The target is an archaeal Cdc6 AAA+ ATPase-type lid domain-containing protein: MSILGLFQTNGIYLERFSKNQIFDILKFRAERGLRKNVITDKIIEEIAEIAFTVGDIRYGINLLWKSAKISESKELSYISSECIKEADGKIINSKIQEY

The starting design is an antibody Fv: VH: EVQLQESGPSLVKPSQTLSLTCSVTGDPEKADSLSWIRKFPGNKLEYMGYISFRDSTDYHPSLKSRISITRDTSKNQHYLQLSSVTTEDTATYYCANFPLVYWGEGTLVTVSA VL: DIVLTQSPATLSVTPGDSVSLSCRASQSVYVQLHWYQQKSHESPRLLIKYASQRMSGIPSRFSGSGSGTDFTLSINSVETEDFGMYFCQQSFGDPLTFGGGTKLEIK

Folding the sequences together gives this model.
């Protein structure tokens, strides 16, 4: 089973990934897309909690990438909880402006 | 569809360890990451810390040397231990899920000689 | 720690009045600011998450606004069941912190 294949079918079915499944997907994406040692399991857990609450793994993946961009823009060597929180706030603000 | 309930002694002597249990019923996945919060006399709330769905913990820095948050997933229970208590630890103790949507009813713990 | 300062400490109003409660953060918390109501002998109840998102089941007379350091909870036409304590809570910085509360009481 491809974990990536599930992203395209999550809409109307109300079926959701567990927090552990979300964690595994996010960790896989982080290992493939980020330099070594820039993100810890605790940070991936934080993203998984948010994505689970939203009910959308794509939100979690977007949050991962936006927080990585924020870390780079601040010239940090790691992704911190503050990076996650700032990225989350930017996603929320962009939805408000689009009303 | 998730219910949280604190239990434990209501009176603890100074220097002892305060031990509380949070029992989770209903949908346990909504509370598999769980926080402890306390409310002091005078209505001040303090976030004490949490344990994640992967058993990682994060504690308030002022409590880090005396706090332990654990869980037993087979019983759907979470535990708070706070060692070396003083009268300043008298408070109503709550468990709540992360991110603090579902709260228990709270239990008053008095620390008195 | 990020300090949340709530004002006023007490609001005395008559049912039907409209009120605004203030929460000011010591540094930017972006939109990571949430509002709780706590009535006597009850646990806290989440009203508004992320500054402005009303929780399901919360009456439309409650609304939240603000970002950064200044936040407001508004109650249009206060009802008798609204009396109690109101707390803001930030989730941007560690540790998570709460404001000191505003007591909404009947005049």
């Amino acid at each position: 089973m491809s974990i990536l294949g599930l992203f395209q079918t999550n809409g109307i079915y109300l079926e959701r990934f567990s927090k552990n499944q979300i964690f595994d997907i996010l960790k896989f994406r982080a290992e493939r897309g980020l330099r070594k040692n820039v993100i810890t399991d605790k940070i991936i857990e934080e993203i998984a909690e948010i994505a689970f609450t939203v009910g959308d793994i794509r939100y979690g993946i977007n949050l991962l990438w936006k927080s990585a961009k924020i870390s780079e823009s601040k010239e940090l060597s790691y992704i911190s909880s503050e990076c996650i929180k700032e990225a989350d706030g930017k996603i929320i603000n962009s939805k408000i402006q689009e009303y | 569809e998730v219910q949280l309930q604190e239990s434990g002694p209501s009176l603890v002597k100074p220097s002892q360890t305060l031990s509380l249990t949070c029992s989770v019923t209903g949908d346990p996945e909504k509370a598999d990451s769980l926080s402890w919060i306390r409310k002091f006399p005078g209505n001040k709330l303090e976030y004490m810390g949490y344990i994640s769905f992967r058993d990682s913990t994060d504690y308030h820095p002022s409590l880090k040397s005396r706090i332990s948050i654990t869980r037993d997933t087979s019983k759907n229970q979470h535990y708070l231990q706070l060692s070396s208590v003083t009268t300043e630890d008298t408070a109503t103790y709550y468990c709540a899920n992360f991110p603090l949507v579902y709260w228990g009813e709270g239990t008053l713990v008095t620390v008195s000689a | 720690d990020i300090v949340l300062t709530q004002s006023p400490a007490t609001l005395s109003v008559t049912p039907g009045d409209s009120v605004s409660l203030s929460c000011r953060a010591s540094q930017s918390v972006y939109v990571q600011l949430h509002w709780y109501q706590q009535k006597s002998h009850e646990s806290p109840r989440l009203l508004i998450k992320y500054a402005s998102q009303r929780m399901s089941g919360i009456p439309s007379r409650f609304s939240g606004s603000g970002s950064g350091t200044d936040f407001t909870l508004s109650i249009n036409s206060v009802e008798t069941e609204d009396f109690g304590m109101y707390f803001c809570q930030q989730s941007f910085g560690d540790p998570l912190t709460f404001g000191g509360g505003t007591k909404l009481e009947i005049k």

All structures and outcomes here are computed predictions; none is measured. H: and L: mark heavy- and light-chain residues, numbered sequentially along each chain, and unprefixed residues belong to the target.

The antibody sits on a largely helical surface. In CDR-H2, H:F53 lies against K19, N20, F23, E45 and E49, while H:S52, H:R54 and H:S56 make polar contacts with E45. CDR-H1 meets K19, and the light chain covers the stretch from E82 to I92. Each step changes the template, the best design so far.

Problem: Hypothetically, would H:D32V, L:Y50W and L:S91D make this design worse at binding or better?

Solution: Far worse, by prediction, with no reliable pose. Valine cannot keep the salt bridge from H:D32 to K19, and tryptophan enlarges the ring resting on I92. L:S91, whose backbone hydrogen-bonds to K85, acquires a charge. Any of these could be responsible.

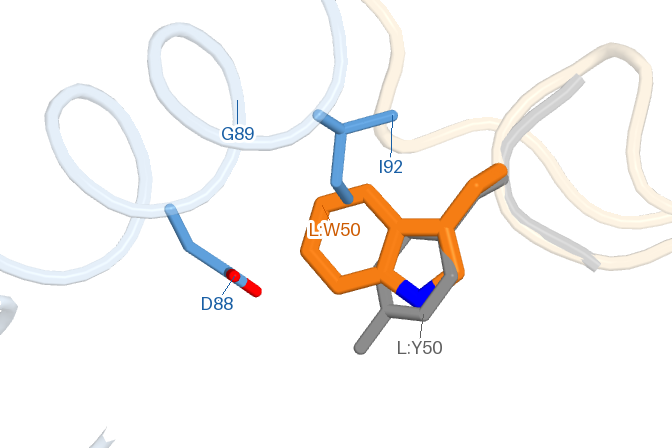
L:Y50W is overlaid near D88, G89 and I92, with the old side chain gray, the new one orange and target residues blue. In every panel, a dashed line is a polar contact in that particular model; the text goes by what most predictions agree on, which may be fewer bonds.

Problem: Do H:E29M, H:D32Y and H:S52N improve predicted binding, or are they a liability?

Solution: They are a large liability, leaving the antibody's placement uncertain. In the template, H:E29 touches S18 and F52 and hydrogen-bonds to the K19 backbone, H:D32 pairs with K19, and H:S52 bonds to E45. Removing both acids plausibly weakens the hold around K19, and asparagine may fit poorly beside E45.

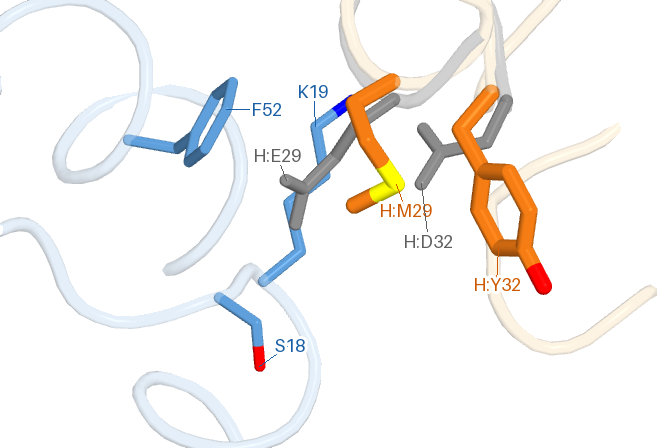
H:E29M and H:D32Y are overlaid near S18, K19 and F52.

Problem: Relative to the template, would H:D32Q, H:R54D and H:F98T be expected to raise or lower binding?

Solution: Lower it sharply, most likely; no dependable pose emerges. H:R54 lies on F23 and forms a salt bridge with E45, so aspartate probably turns attraction into repulsion. The charge facing K19 and the H:F98 ring against E49 also disappear.

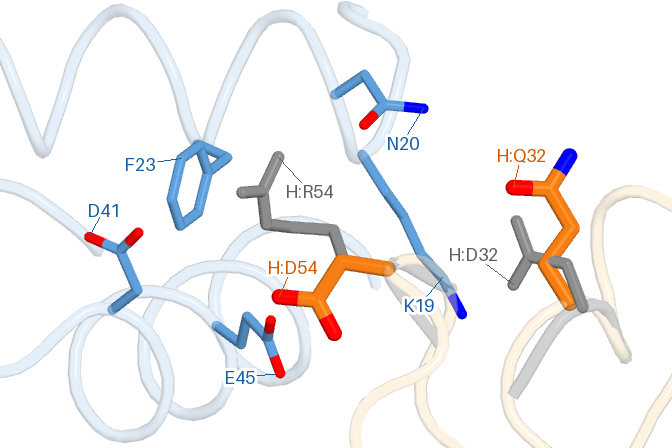
H:R54D and H:D32Q are overlaid near K19, F23, D41 and E45.

Problem: Would L:Y50L and L:S91T make the binder better?

Solution: Probably not; it looks worse in the model. Leucine still touches I92, and threonine keeps the backbone hydrogen bond to K85. Nearby, L:V31 loses its contact with I92, which suggests a small packing shift but does not show which change matters.

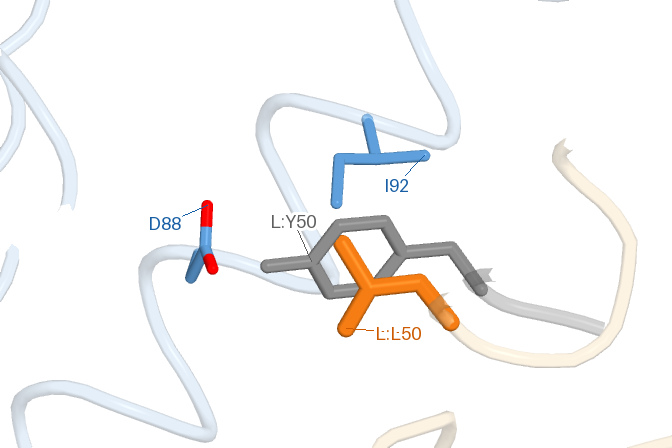
L:Y50L is shown with D88 and I92.

Problem: Is the predicted effect of H:F53I and H:F98P on affinity positive, negative, or null?

Solution: Strongly negative, and the complex cannot be placed with confidence. Branched isoleucine may not cover the patch between K19, F23 and E49 as the flat H:F53 ring does. Proline removes the other ring touching E49 and may also distort CDR-H3.

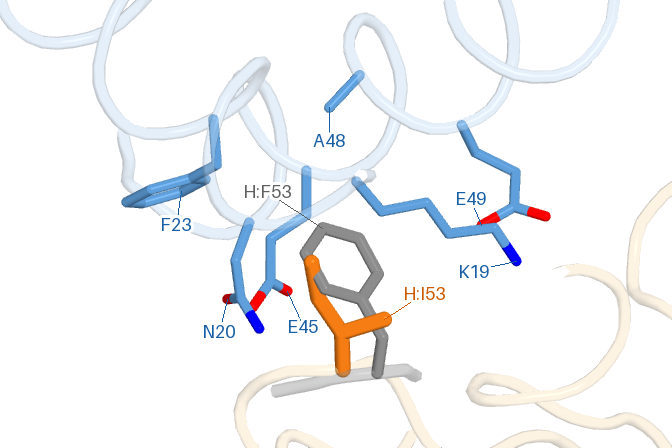
H:F53I is shown among K19, N20, F23, E45 and E49.

Problem: Hypothetically, would L:Y30S and L:Q32N make binding worse or better?

Solution: Worse, as modelled. L:Y30 gives up its packing and hydrogen bond with E86, and serine only grazes G89. Asparagine, one carbon shorter than L:Q32, loses the hydrogen bonds to D88 and the K85 backbone. L:Y50 now touches and bonds to D88, apparently too little compensation.

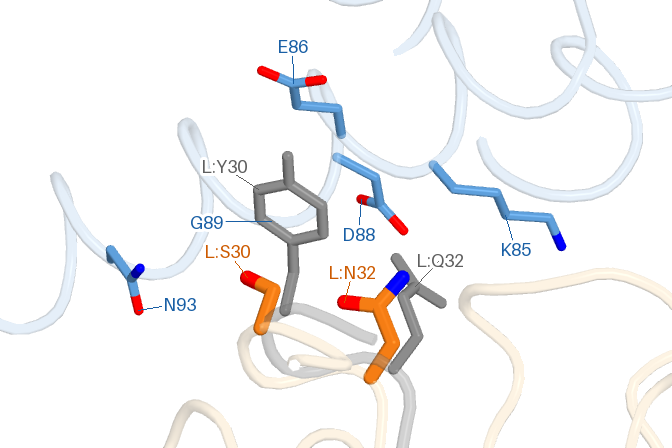
L:Q32N and L:Y30S are shown with K85, E86, D88 and G89.

Problem: Do H:F53P, L:Y50S and L:S52V improve computed binding, or are they a liability?

Solution: They are a severe liability, and no convincing pose is found. Each chain surrenders an aromatic contact, one around F23 and one on I92. That lost packing seems a likelier cause than the change at L:S52, which hardly reaches I96.

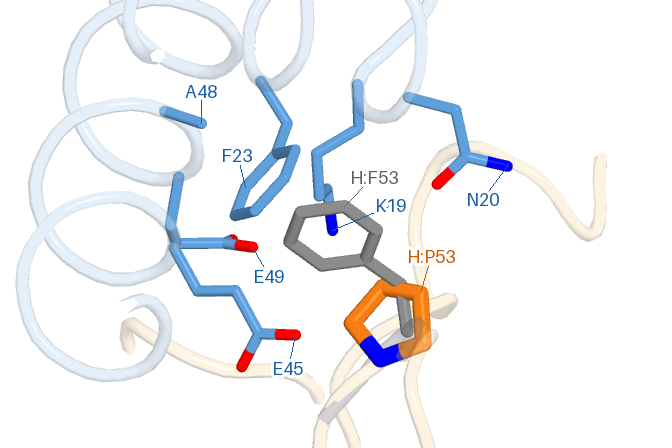
H:F53P is shown among K19, F23, E45 and E49.

Problem: Would H:F53I and L:Y30T be expected to raise or lower binding relative to the template?

Solution: Lower it greatly, most likely, with the pose again unresolved. Threonine is probably too short to reach E86 as L:Y30 does. H:F53I has now fared badly alongside two different changes, which points toward the ring without isolating it.

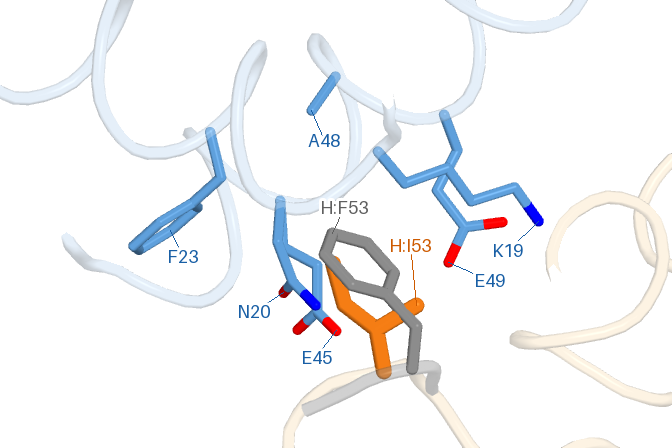
H:F53I is shown with N20, F23, E45, A48 and E49.

Problem: Would H:D32A, H:S56T and L:Y30S make the binder better?

Solution: Probably, yes. The prediction improves, and all three changes enter the template. Threonine keeps serine's contact with K42 and hydrogen bond to E45 while adding a methyl group. Alanine gives up the K19 salt bridge, and L:S30 leaves E86, so both contacts appear dispensable here.

Elsewhere, H:D27 gains a salt bridge with R16, while H:T57 loses its backbone bond to K42 and L:V31 leaves G89. The new bridge may help, but the contacts do not fully explain the gain.

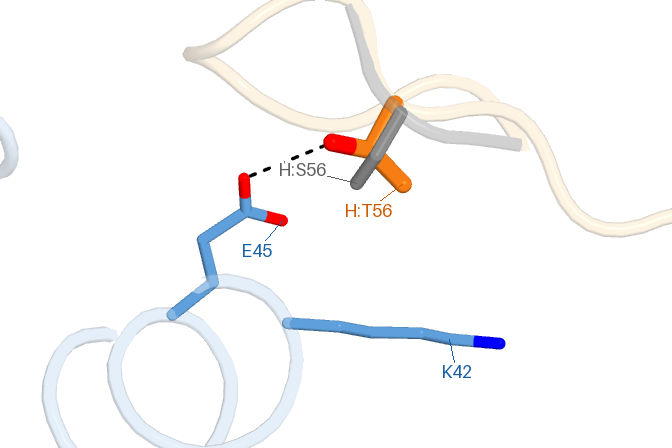
H:S56T is shown with K42 and E45.

Problem: Is the modelled effect of L:Q32N and L:F92L on affinity positive, negative, or null?

Solution: Strongly negative. Asparagine trades glutamine's packing on K85 for a hydrogen bond to its backbone, and leucine touches E82 and K85 as phenylalanine does. The light chain even gains contacts with D88, G89 and I92. These contacts leave so large a drop unexplained.

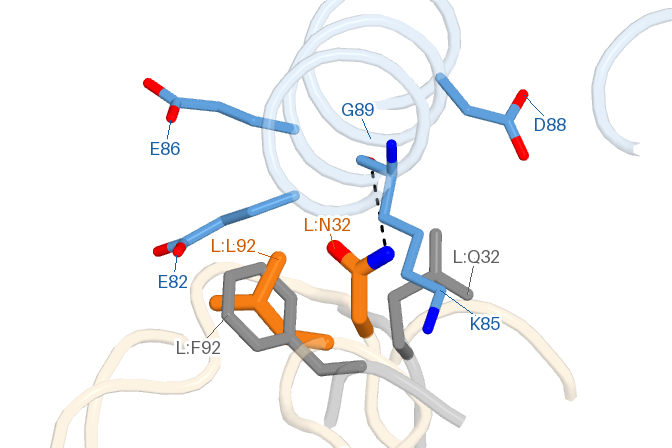
L:F92L and L:Q32N are shown with E82, K85 and D88.

Problem: Hypothetically, would H:F53L, H:D58T and L:F92L make binding worse or better?

Solution: Much worse, by prediction, and without a trustworthy pose. In this template H:F53 also reaches A48, and H:D58 forms a salt bridge with K42 that threonine cannot make. Both leucines remain hydrophobic but may lack the breadth of the rings against F23 and K85.

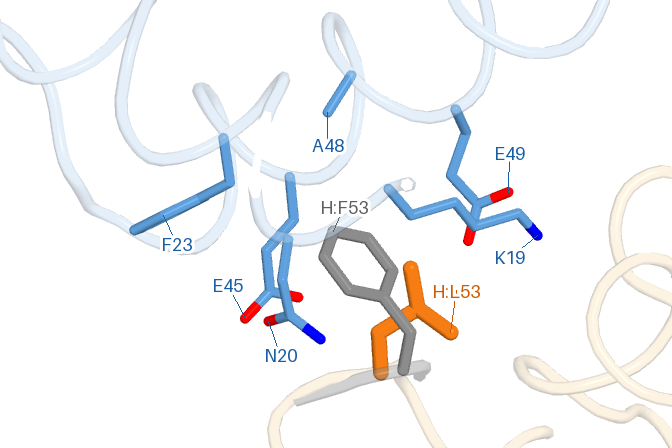
H:F53L is overlaid near K19, F23, E45, A48 and E49.

Problem: Do H:D27N, H:S52G and H:F53W improve predicted binding, or are they a liability?

Solution: They are a major liability, leaving the pose in doubt. Asparagine removes the charge paired with R16, and glycine removes the hydroxyl facing E45. Tryptophan is aromatic but may be too large for the space H:F53 fills.

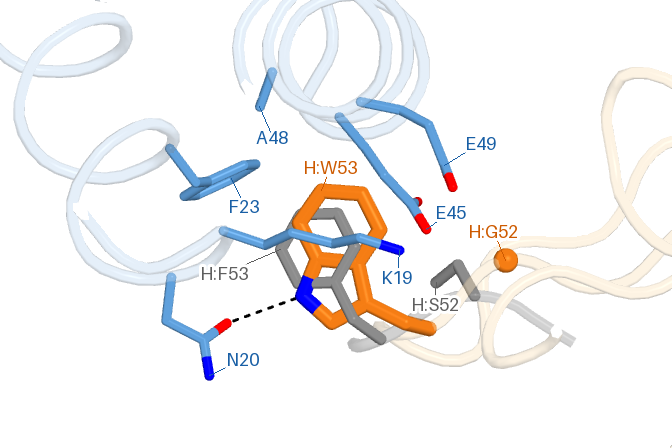
H:F53W and H:S52G are shown with F23, E45, A48 and E49.

Problem: Relative to the template, would H:R54S and L:S91F be expected to raise or lower binding?

Solution: Lower it steeply, most likely, with no settled placement. H:R54 now bridges both D41 and E45 while lying on F23, and serine has neither its charge nor its reach. L:S91 bonds to K85 through its backbone, so a bulky ring there may simply crowd the loop.

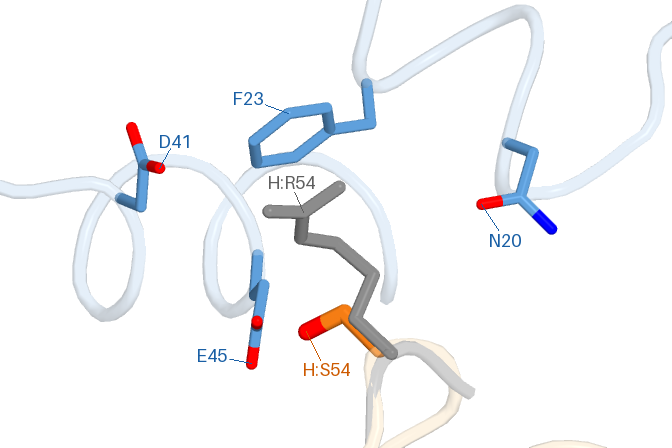
H:R54S is overlaid near N20, F23, D41 and E45.

Problem: Would H:P28I and L:G93R make the binder better?

Solution: Probably, yes; it is predicted to improve, and both changes join the template. Arginine forms a salt bridge with E82 where glycine has no lasting contact. Neither H:P28 nor H:I28 steadily touches the target, but H:E29 gains packing against K19 and H:K30 against F52, perhaps because the loop relaxes without proline. Either change could contribute.

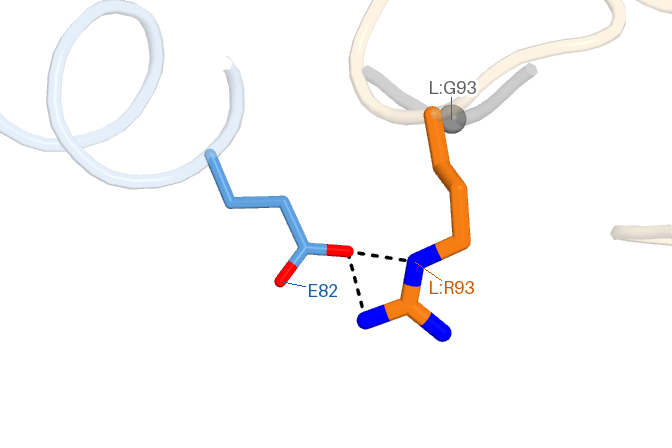
L:G93R is shown with E82.

Problem: Is the computed effect of H:T56V, H:F98S and L:S52G on affinity positive, negative, or null?

Solution: About null, so the template stays. Valine exchanges threonine's K42 contact and E45 hydrogen bond for packing against E45. H:S98 only brushes K19 and E49, where the ring rests on E49, and neither L:S52 nor L:G52 holds a target contact. The lost interactions seem minor, unless the effects cancel.

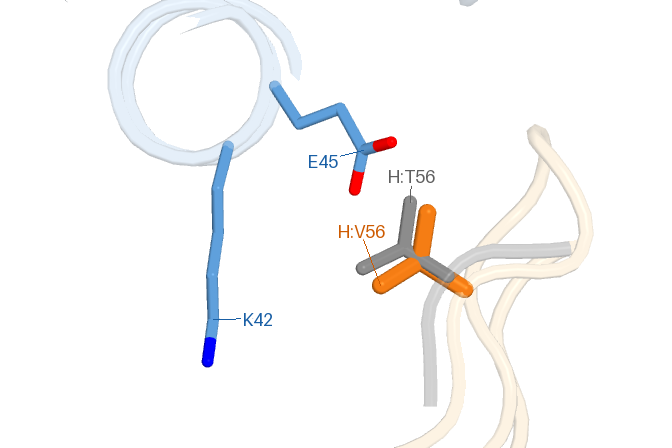
H:T56V is shown with K42 and E45.

The best design carries H:P28I, H:D32A, H:S56T, L:Y30S and L:G93R, has a confidently modelled interface, and is predicted to be far better than the start: VH: EVQLQESGPSLVKPSQTLSLTCSVTGDIEKAASLSWIRKFPGNKLEYMGYISFRDTTDYHPSLKSRISITRDTSKNQHYLQLSSVTTEDTATYYCANFPLVYWGEGTLVTVSA VL: DIVLTQSPATLSVTPGDSVSLSCRASQSVSVQLHWYQQKSHESPRLLIKYASQRMSGIPSRFSGSGSGTDFTLSINSVETEDFGMYFCQQSFRDPLTFGGGTKLEIK

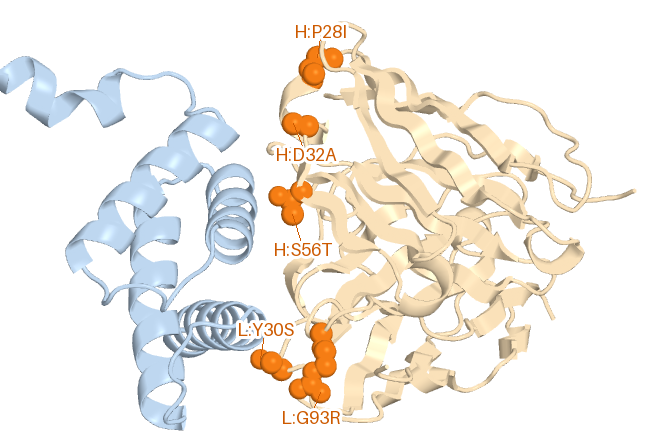
The final complex shows the target in pale blue, the binder in pale orange and the side chains that differ from the start as orange spheres.

Because changes always come in groups, preferences at single positions are inferences. The predictions favor a CDR-H2 core with phenylalanine at H:53 on the patch around F23, arginine at H:54 reaching D41 and E45, and a small hydroxyl at H:52. Around it they favor complementary charges, with H:D27 facing R16, H:D58 facing K42 and L:R93 facing E82, plus H:E29 at the K19 backbone. In the light chain they favor L:Q32, a small L:S91 and an aromatic L:F92 around K85, and L:Y50 on I92.

Small residues appear tolerated at H:32, H:98 and L:30, as does threonine or valine at H:56. The predictions argue against replacing H:F53, even with another hydrophobic residue, removing the positive charge at H:54, enlarging L:S91, or trimming L:Q32, L:Y50 and L:F92.